# Nanobody substitutions at a helical surface of NADH dehydrogenase 1 alpha subcomplex subunit 5

The binder covered a largely helical surface of chimpanzee NADH dehydrogenase [ubiquinone] 1 alpha subcomplex subunit 5, where acidic and basic side chains lay among a few aliphatic ones. All structures and outcomes described here were computed, and none came from an assay.

Target sequence: AGVLKKTTGLVGLAVCNTPHERLRILYTKILDVLEEIPKNAAYRKYTEQITNEKLAMVKAEPDVKKLEDQLQGGQLEEVILQAEHELNLARKMREWKLWEPLVEEPPADQWKWPI

Starting nanobody (VHH) sequence: EVQLVESGGRLVRTGGSLRLSCAASGLTFPNYLDSWFRQAPGKEREVVADIKSNGSRIWHADFVKGRFTISRDNAKNTVYLQMNSLKPEDTAVYYCARVDLDSDDLPPHWGQGTQVTVSS

Folding the sequences together gives this model.
């Protein structure tokens, strides 16, 4: 299931109460993509550090409310959306080599994200 | 569809050793993460160790560090958990899980679990 709207209306997905596992998987996928980006790329350096810190928190804090306080990204459902967006960005950075000096242009409009 | 089958769980004495195996069969992904989890009665499932399909990204939880070692044999499509210096608190059902690192939408594939019991 994807994000059907941007509001908190999807908060508390009662059917699946596994936000820790979803975040562990998402952060692991992000780190895996970053391995294919050179270590000296600024994007990799900072994203890898932050993602490792968040993954460590997810693995160490079983309480949902305390984890939300530690991550400071809103409800865990919002944090999951943020992680999904970061994974998509990491994959585009790898695919289009957006971490390199301008040598080749990415497809038009594909890397310009709304803010 | 990939199928995961754990084996090797049994009763052992405190201080003993045991090796768990997770044999994978069926369709599989080229880039995946294998994990061992455990769940003791009345407790939540917890991740024990991770290993990537190419043998990298090896991680062990602090509560097992130095005692448990995850490894893999890709020729046998099998993941192992070597468990040494076993303690009664290691008593649990141990599960292996595999997640496709290149997909957004696939949930982890889980095995059925194998019981490890450590007598005091």
């Amino acid at each position: 299931a994807g994000v059907l709207k941007k509001t908190t209306g999807l908060v508390g997905l009662a059917v699946c109460n596994t936000p820790h596992e979803r975040l562990r998987i998402l952060y692991t996928k992000i780190l895996d993509v970053l391995e294919e980006i050179p270590k000296n790329a600024a994007y990799r350096k900072y994203t890898e550090q932050i993602t490792n810190e968040k993954l460590a928190m997810v693995k160490a804090e079983p309480d949902v409310k305390k984890l939300e306080d530690q991550l400071q990204g809103g409800q865990l459902e919002e944090v999951i959306l943020q992680a999904e967006h970061e994974l998509n960005l990491a994959r585009k950075m790898r695919e289009w080599k957006l971490w390199e000096p301008l040598v080749e242009e990415p497809p038009a409009d594909q890397w310009k994200w709304p803010i | 569809e990939v199928q995961l089958v754990e084996s090797g769980g049994r009763l052992v004495r405190t201080g003993g050793s045991l090796r768990l195996s997770c044999a994978a069969s069926g369709l599989t992904f080229p880039n995946y993460l294998d994990s061992w989890f455990r769940q003791a009665p009345g407790k939540e499932r917890e991740v024990v160790a991770d290993i990537k399909s190419n043998g990298s990204r090896i991680w062990h939880a602090d509560f097992v560090k130095g005692r448990f070692t995850i490894s893999r044999d890709n020729a046998k499509n099998t993941v192992y958990l070597q468990m040494n210096s076993l303690k009664p608190e290691d008593t649990a059902v141990y599960y292996c899980a595999r997640v496709d690192l290149d997909s957004d939408d696939l949930p982890p594939h889980w095995g059925q679990g194998t019981q490890v019991t450590v007598s005091s």

Residues were numbered sequentially along each chain, without an antibody numbering scheme. At the start, binder CDR2 formed salt bridges from Asp50 to target Arg24 and Lys59, from Lys52 to target Asp32 and Glu35, and from Arg57 to target Glu35. CDR3 lay against target Ile25, Lys29 and Asp32 and reached target Arg91, while the framework met target Glu21 and Arg24. Each candidate was made from the running best and compared with it.

## Candidate 1: L33E/P108E

Binder Leu33 in CDR1 grazed target Arg24 and Thr28, and binder Pro108 in CDR3 rested on target Ile25. Replacing both with glutamate left predicted binding essentially unchanged, so the starting design was retained.

Binder Glu108 paired with target Arg24 and still touched Ile25, while binder Glu33 only brushed target Thr28. Binder Ser35 and Val47 lost their contacts with that arginine, which may have offset the new salt bridge.

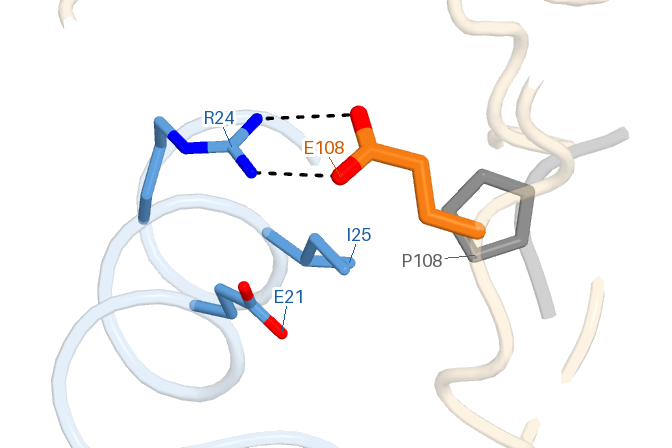
P108E with target Glu21, Arg24 and Ile25, showing the old side chain in gray, the new one in orange and target residues in blue. In every panel, a dashed line is a polar contact in that particular model; the text follows the consensus of the predictions, so the two can differ.

## Candidate 2: L101D

Binder Leu101 in CDR3 lay against target Lys29 and Asp32 and made a backbone hydrogen bond to target Arg91. Aspartate here was predicted to impair binding severely and was discarded.

The resulting pose was too uncertain to assign contacts. The substitution probably removed useful nonpolar packing while placing a negative charge beside target Asp32.

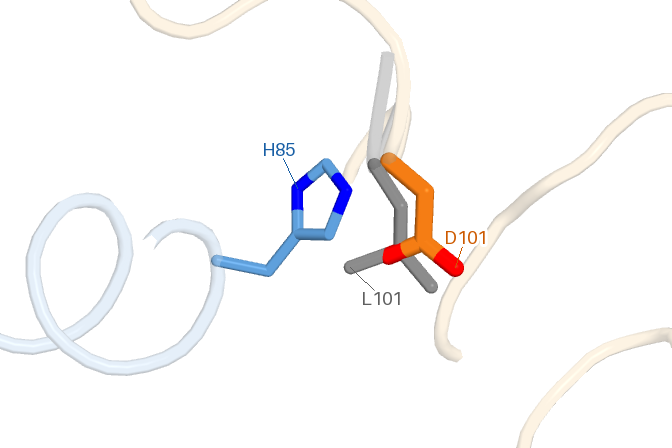
L101D with target His85, the previous binder superimposed on the new pose.

## Candidate 3: V99I/P108E

Binder Val99 and Pro108, both in CDR3, contacted target Ile25. Their replacement by isoleucine and glutamate had no appreciable effect on predicted binding and was not kept.

Both new side chains still met target Ile25. Binder Glu108 formed a salt bridge with target Arg24 but also approached target Glu21, so attraction and repulsion may have balanced. Binder Arg57 lost its salt bridge to target Glu35.

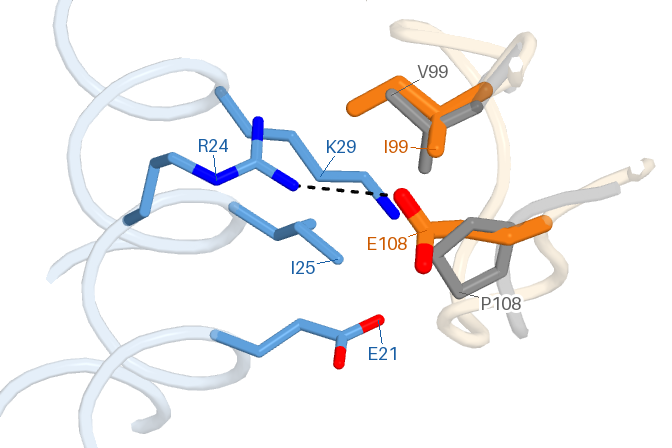
V99I/P108E with target Glu21, Arg24, Ile25 and Lys29.

## Candidate 4: P108E

Binder Pro108, in contact with target Ile25, was next changed to glutamate alone. Predicted binding stayed level, and the starting design remained the running best.

The glutamate again touched target Ile25 and paired with Arg24 near Glu21. Although binder Arg45 also gained a salt bridge to target Glu21, the added charge pairs apparently offered little net advantage on this patch of mixed charge.

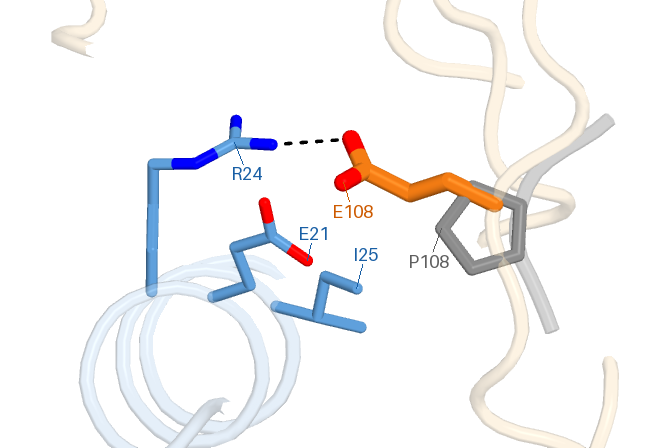
P108E beside target Glu21, Arg24 and Ile25.

## Candidate 5: P107G

Binder Pro107 in CDR3 had no persistent contact with the target. Glycine in its place was predicted to improve binding slightly, and this candidate became the running best.

Gly107 made no lasting contact either, but binder Asp105 gained a backbone hydrogen bond to target Lys29, and binder Leu106 settled against target Arg22. Binder Pro108 lost its contact with target Ile25. Removing the proline ring may have let the loop sit differently on the helix.

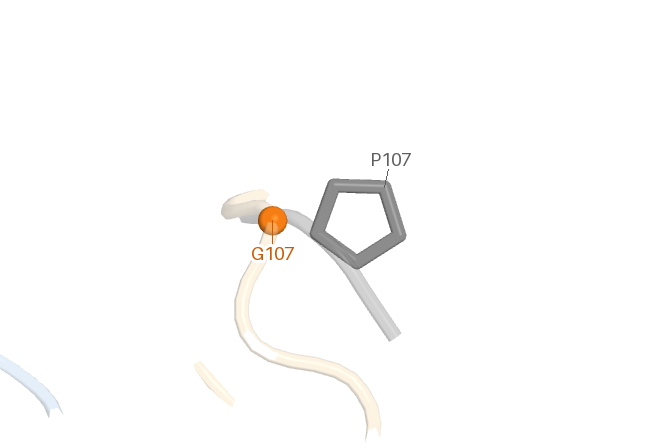
P107G, with no target residue near enough to be drawn.

## Candidate 6: G107T/P108E

Binder Gly107 lacked a steady partner, and binder Pro108 now leaned on target Glu21. Together, threonine and glutamate at these positions were predicted to improve binding, and both were carried forward.

Thr107 had no steady partner either, while Glu108 met target Arg24 and Ile25, close to Glu21. Binder Asp100 and Asp102 gained backbone hydrogen bonds to target Lys29 and Arg91, respectively, and binder Asp50 lost its salt bridge to target Arg24. P108E alone had been neutral in the starting design, so the gain might reflect threonine or the pair's joint effect on loop shape.

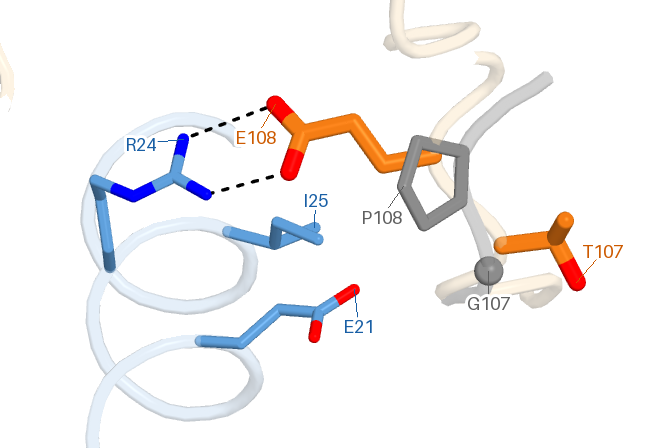
G107T/P108E with target Glu21, Arg24 and Ile25.

## Candidate 7: I58T/T107E

Neither binder Ile58 in CDR2 nor Thr107 consistently touched the target. Changing them to threonine and glutamate made little difference to predicted binding, and the running best stood.

The new residues likewise lacked stable contacts. Binder Ser103 gained a hydrogen bond to target Lys29, whereas binder Val99 and Leu101 lost packing against target Ile25 and Lys29, respectively. The substituted sites probably tolerated polar groups because neither engaged the target directly.

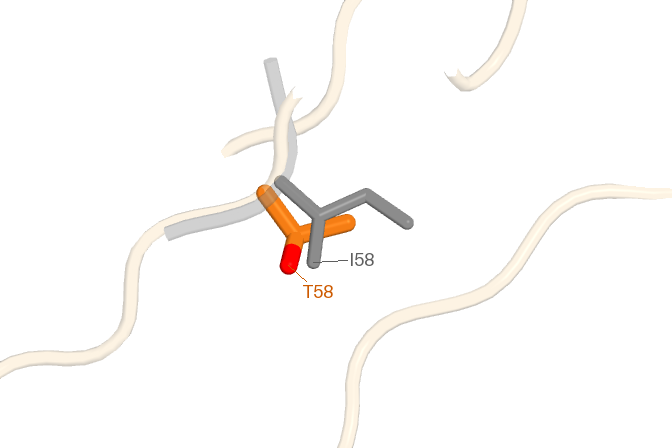
I58T, with no target residue within drawing range.

## Candidate 8: L106Y

Binder Leu106 in CDR3 sat against target Arg22, Ile25 and Leu26. Tyrosine was predicted neither to improve nor to impair binding and was not adopted.

The ring preserved those contacts and reached target Glu84, adding packing and a hydrogen bond, while binder Asp100 lost its backbone bond to target Lys29. The site evidently had room for an aromatic residue, but leucine may already have supplied the useful packing.

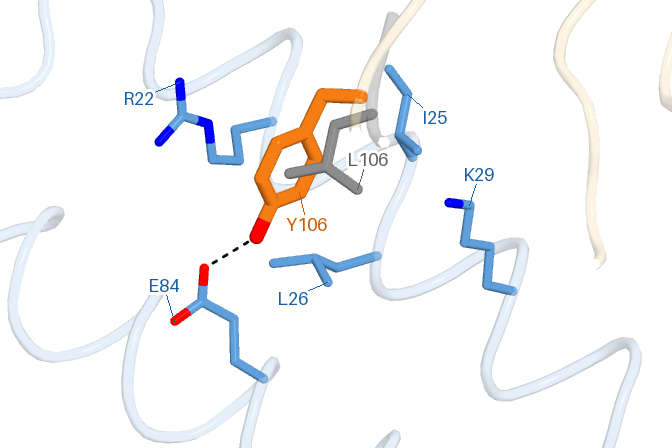
L106Y with target Arg22, Ile25, Leu26, Lys29 and Glu84.

## Candidate 9: N54D

Binder Asn54 in CDR2, which had no stable target contact, became aspartate. Predicted binding was about the same, and asparagine was retained.

Asp54 found no partner, which may explain the indifference. Elsewhere, binder Lys52 lost its salt bridge to target Glu35, and binder Val47 regained contact with target Arg24.

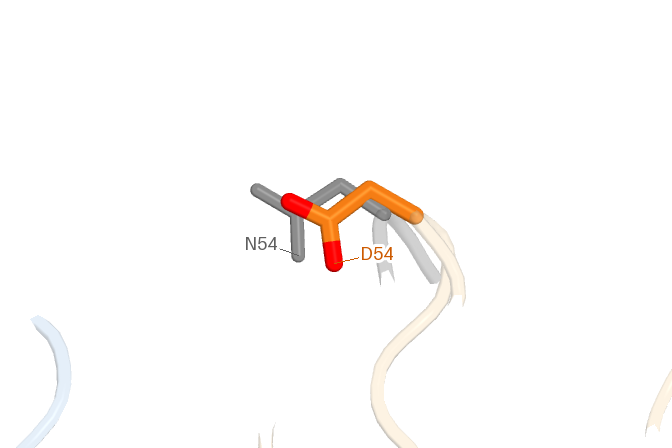
N54D, with no target residue close enough to appear.

## Candidate 10: L33Q/E108P

Binder Leu33 now rested on target Thr28, and binder Glu108 engaged target Arg24 and Ile25 near Glu21. Introducing glutamine and restoring proline produced no clear change in predicted binding, and neither was kept.

Gln33 only skimmed target Arg24 and Thr28, and Pro108 lay against target Glu21 and Ile25. The lost salt bridge appeared dispensable, perhaps because the neighboring repulsion disappeared with it.

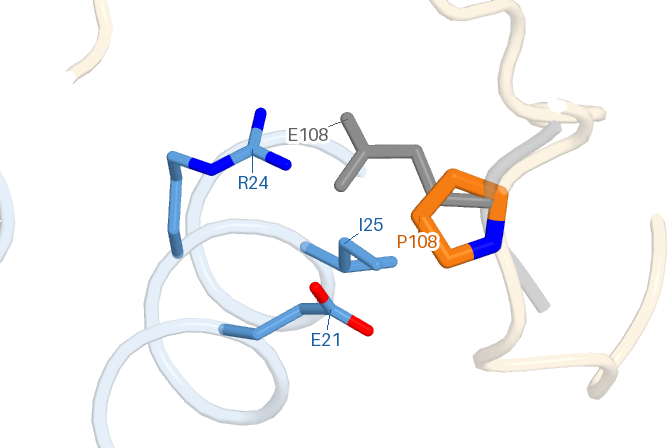
E108P with target Glu21, Arg24 and Ile25.

## Candidate 11: V99I/D102W

Binder Val99 touched target Ile25, while binder Asp102 in CDR3 lay near the like-charged target Asp32 and made a backbone hydrogen bond to target Arg91. With isoleucine and tryptophan, predicted binding remained comparable, leaving the running best in place.

Ile99 kept its contact, but Trp102 had no lasting partner. Binder Leu101, Ser103 and Asp104 all lost their links to target Arg91, possibly cancelling any benefit from relieving the repulsion.

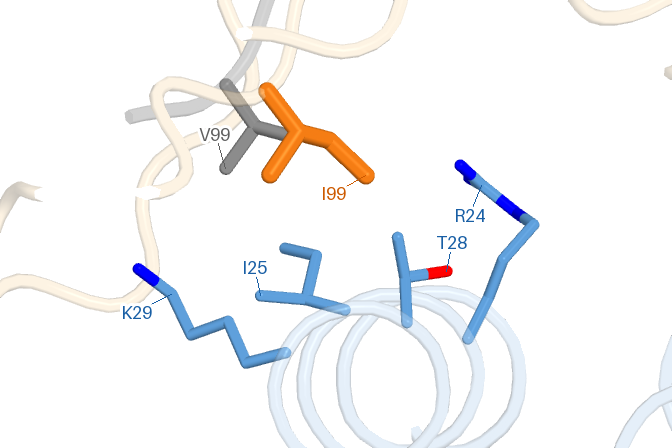
V99I with target Arg24, Ile25, Thr28 and Lys29.

## Candidate 12: L33E/E108P

Binder Leu33, against target Thr28, became glutamate, and binder Glu108, beside target Glu21, Arg24 and Ile25, reverted to proline. The predicted effect on binding was negligible, and the pair was set aside.

Glu33 made only glancing contact with target Thr28, and Pro108 met target Glu21 and Ile25. As with L33Q/E108P, this suggested that neither the leucine's packing nor the salt bridge was essential.

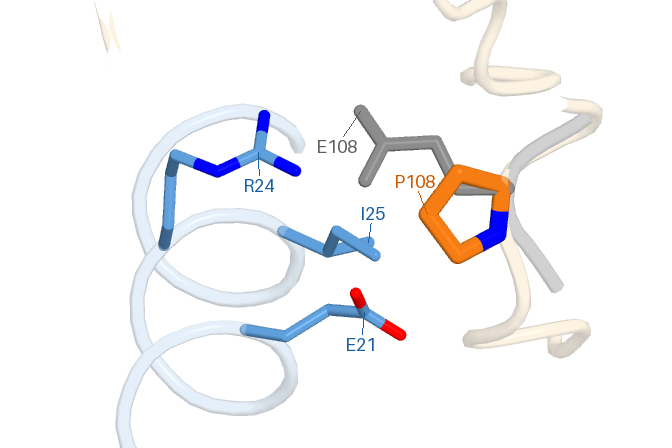
E108P beside target Glu21, Arg24 and Ile25.

## Candidate 13: S53W

Binder Ser53 in CDR2 made no sustained contact with the target. Substitution with tryptophan was predicted to improve binding slightly and entered the running best.

Trp53 also lacked a consistent partner. Binder Ser103 gained a hydrogen bond to target Lys29, and binder Leu33 lost its packing against target Thr28. These contacts did not readily explain the gain.

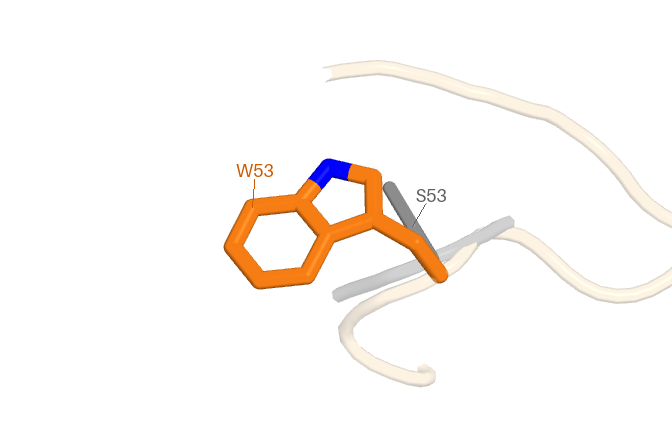
S53W, with no target residue near enough to be shown.

## Candidate 14: D100H/D102R

In CDR3, binder Asp100 made a backbone hydrogen bond to target Lys29, and binder Asp102 lay near target Asp32. Histidine and arginine together were predicted to impair binding, so both aspartates stayed.

His100 preserved the backbone bond. Arg102 formed salt bridges with target Asp32 and Glu36 but approached target Arg94. Binder Asn31, Leu101 and Ser103 lost hydrogen bonds to target Asp32, Arg91 and Lys29, respectively. Those losses and the new repulsion may have outweighed the salt bridges, although neither substitution was tested alone.

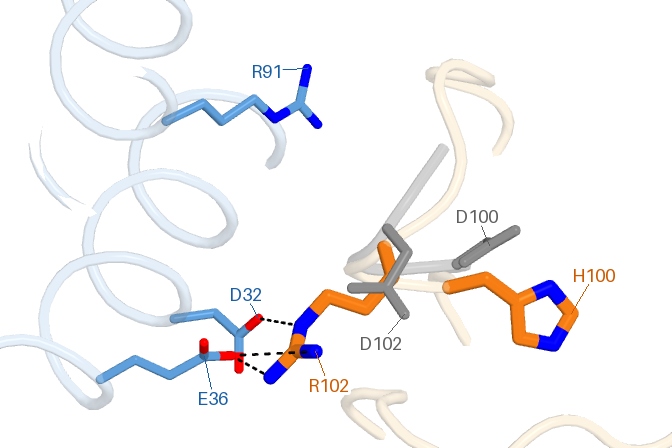
D100H/D102R with target Asp32, Glu36 and Arg91.

## Candidate 15: N54D

Binder Asn54, still without a steady target contact, was changed to aspartate beside Trp53. Predicted binding again hardly moved, and the substitution was not retained.

Asp54 remained unpaired, consistent with a tolerant peripheral site. Binder Lys52 again lost its salt bridge to target Glu35, and binder Asp100 and Leu101 lost contacts with target Lys29, without evident cost.

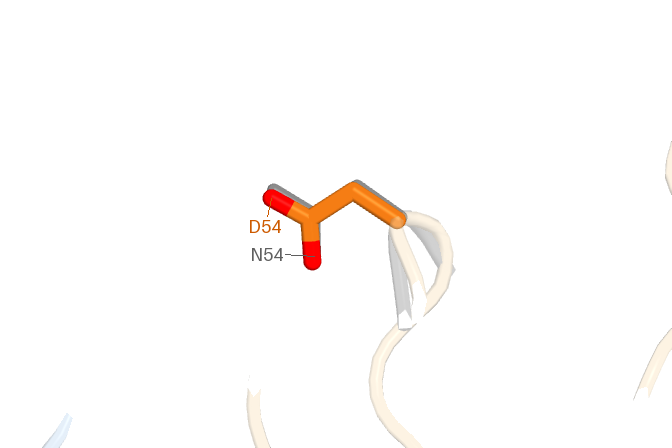
N54D, with no target residue close enough to be drawn.

## The combined substitutions: S53W/P107T/P108E

Candidate 13 was the best design overall. Relative to the start, its accumulated substitutions were predicted to improve binding greatly, and its interface was modelled with confidence.

Final sequence: EVQLVESGGRLVRTGGSLRLSCAASGLTFPNYLDSWFRQAPGKEREVVADIKWNGSRIWHADFVKGRFTISRDNAKNTVYLQMNSLKPEDTAVYYCARVDLDSDDLTEHWGQGTQVTVSS

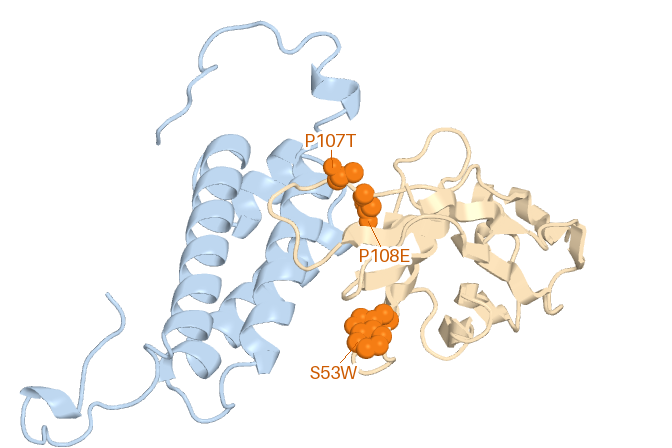
The final complex, with the target in pale blue, the binder in pale orange and the S53W/P107T/P108E side chains as orange spheres.

## What the predictions favored

The predictions favored a CDR3 that combined nonpolar packing with backbone hydrogen bonds to target Lys29 and Arg91. Binder Leu101 gave the clearest evidence for keeping a hydrophobic side chain. Around target Ile25, binder position 99 accepted valine or isoleucine, and position 106 accepted leucine or tyrosine. Replacing binder Pro107 was favored, seemingly through loop shape, whereas Glu108 accompanied a gain only alongside Thr107. Binder Trp53 added a small, unexplained benefit.

Complementary charges surrounded this core: binder Asp50 met target Lys59, binder Lys52 met target Asp32 and Glu35, binder Arg57 met target Glu35, and binder Asp104 met target Arg91. The binder's aromatic Phe37 and Trp59 lay against target Arg24 and Lys59, respectively. These binder positions were never varied, so their importance was inferred from contacts alone.

The changes to avoid were aspartate at binder position 101 and the combined replacement of Asp100 and Asp102 with histidine and arginine. On this surface of mixed charge, the predictions favored preserving the fit of CDR3 over simply adding salt bridges.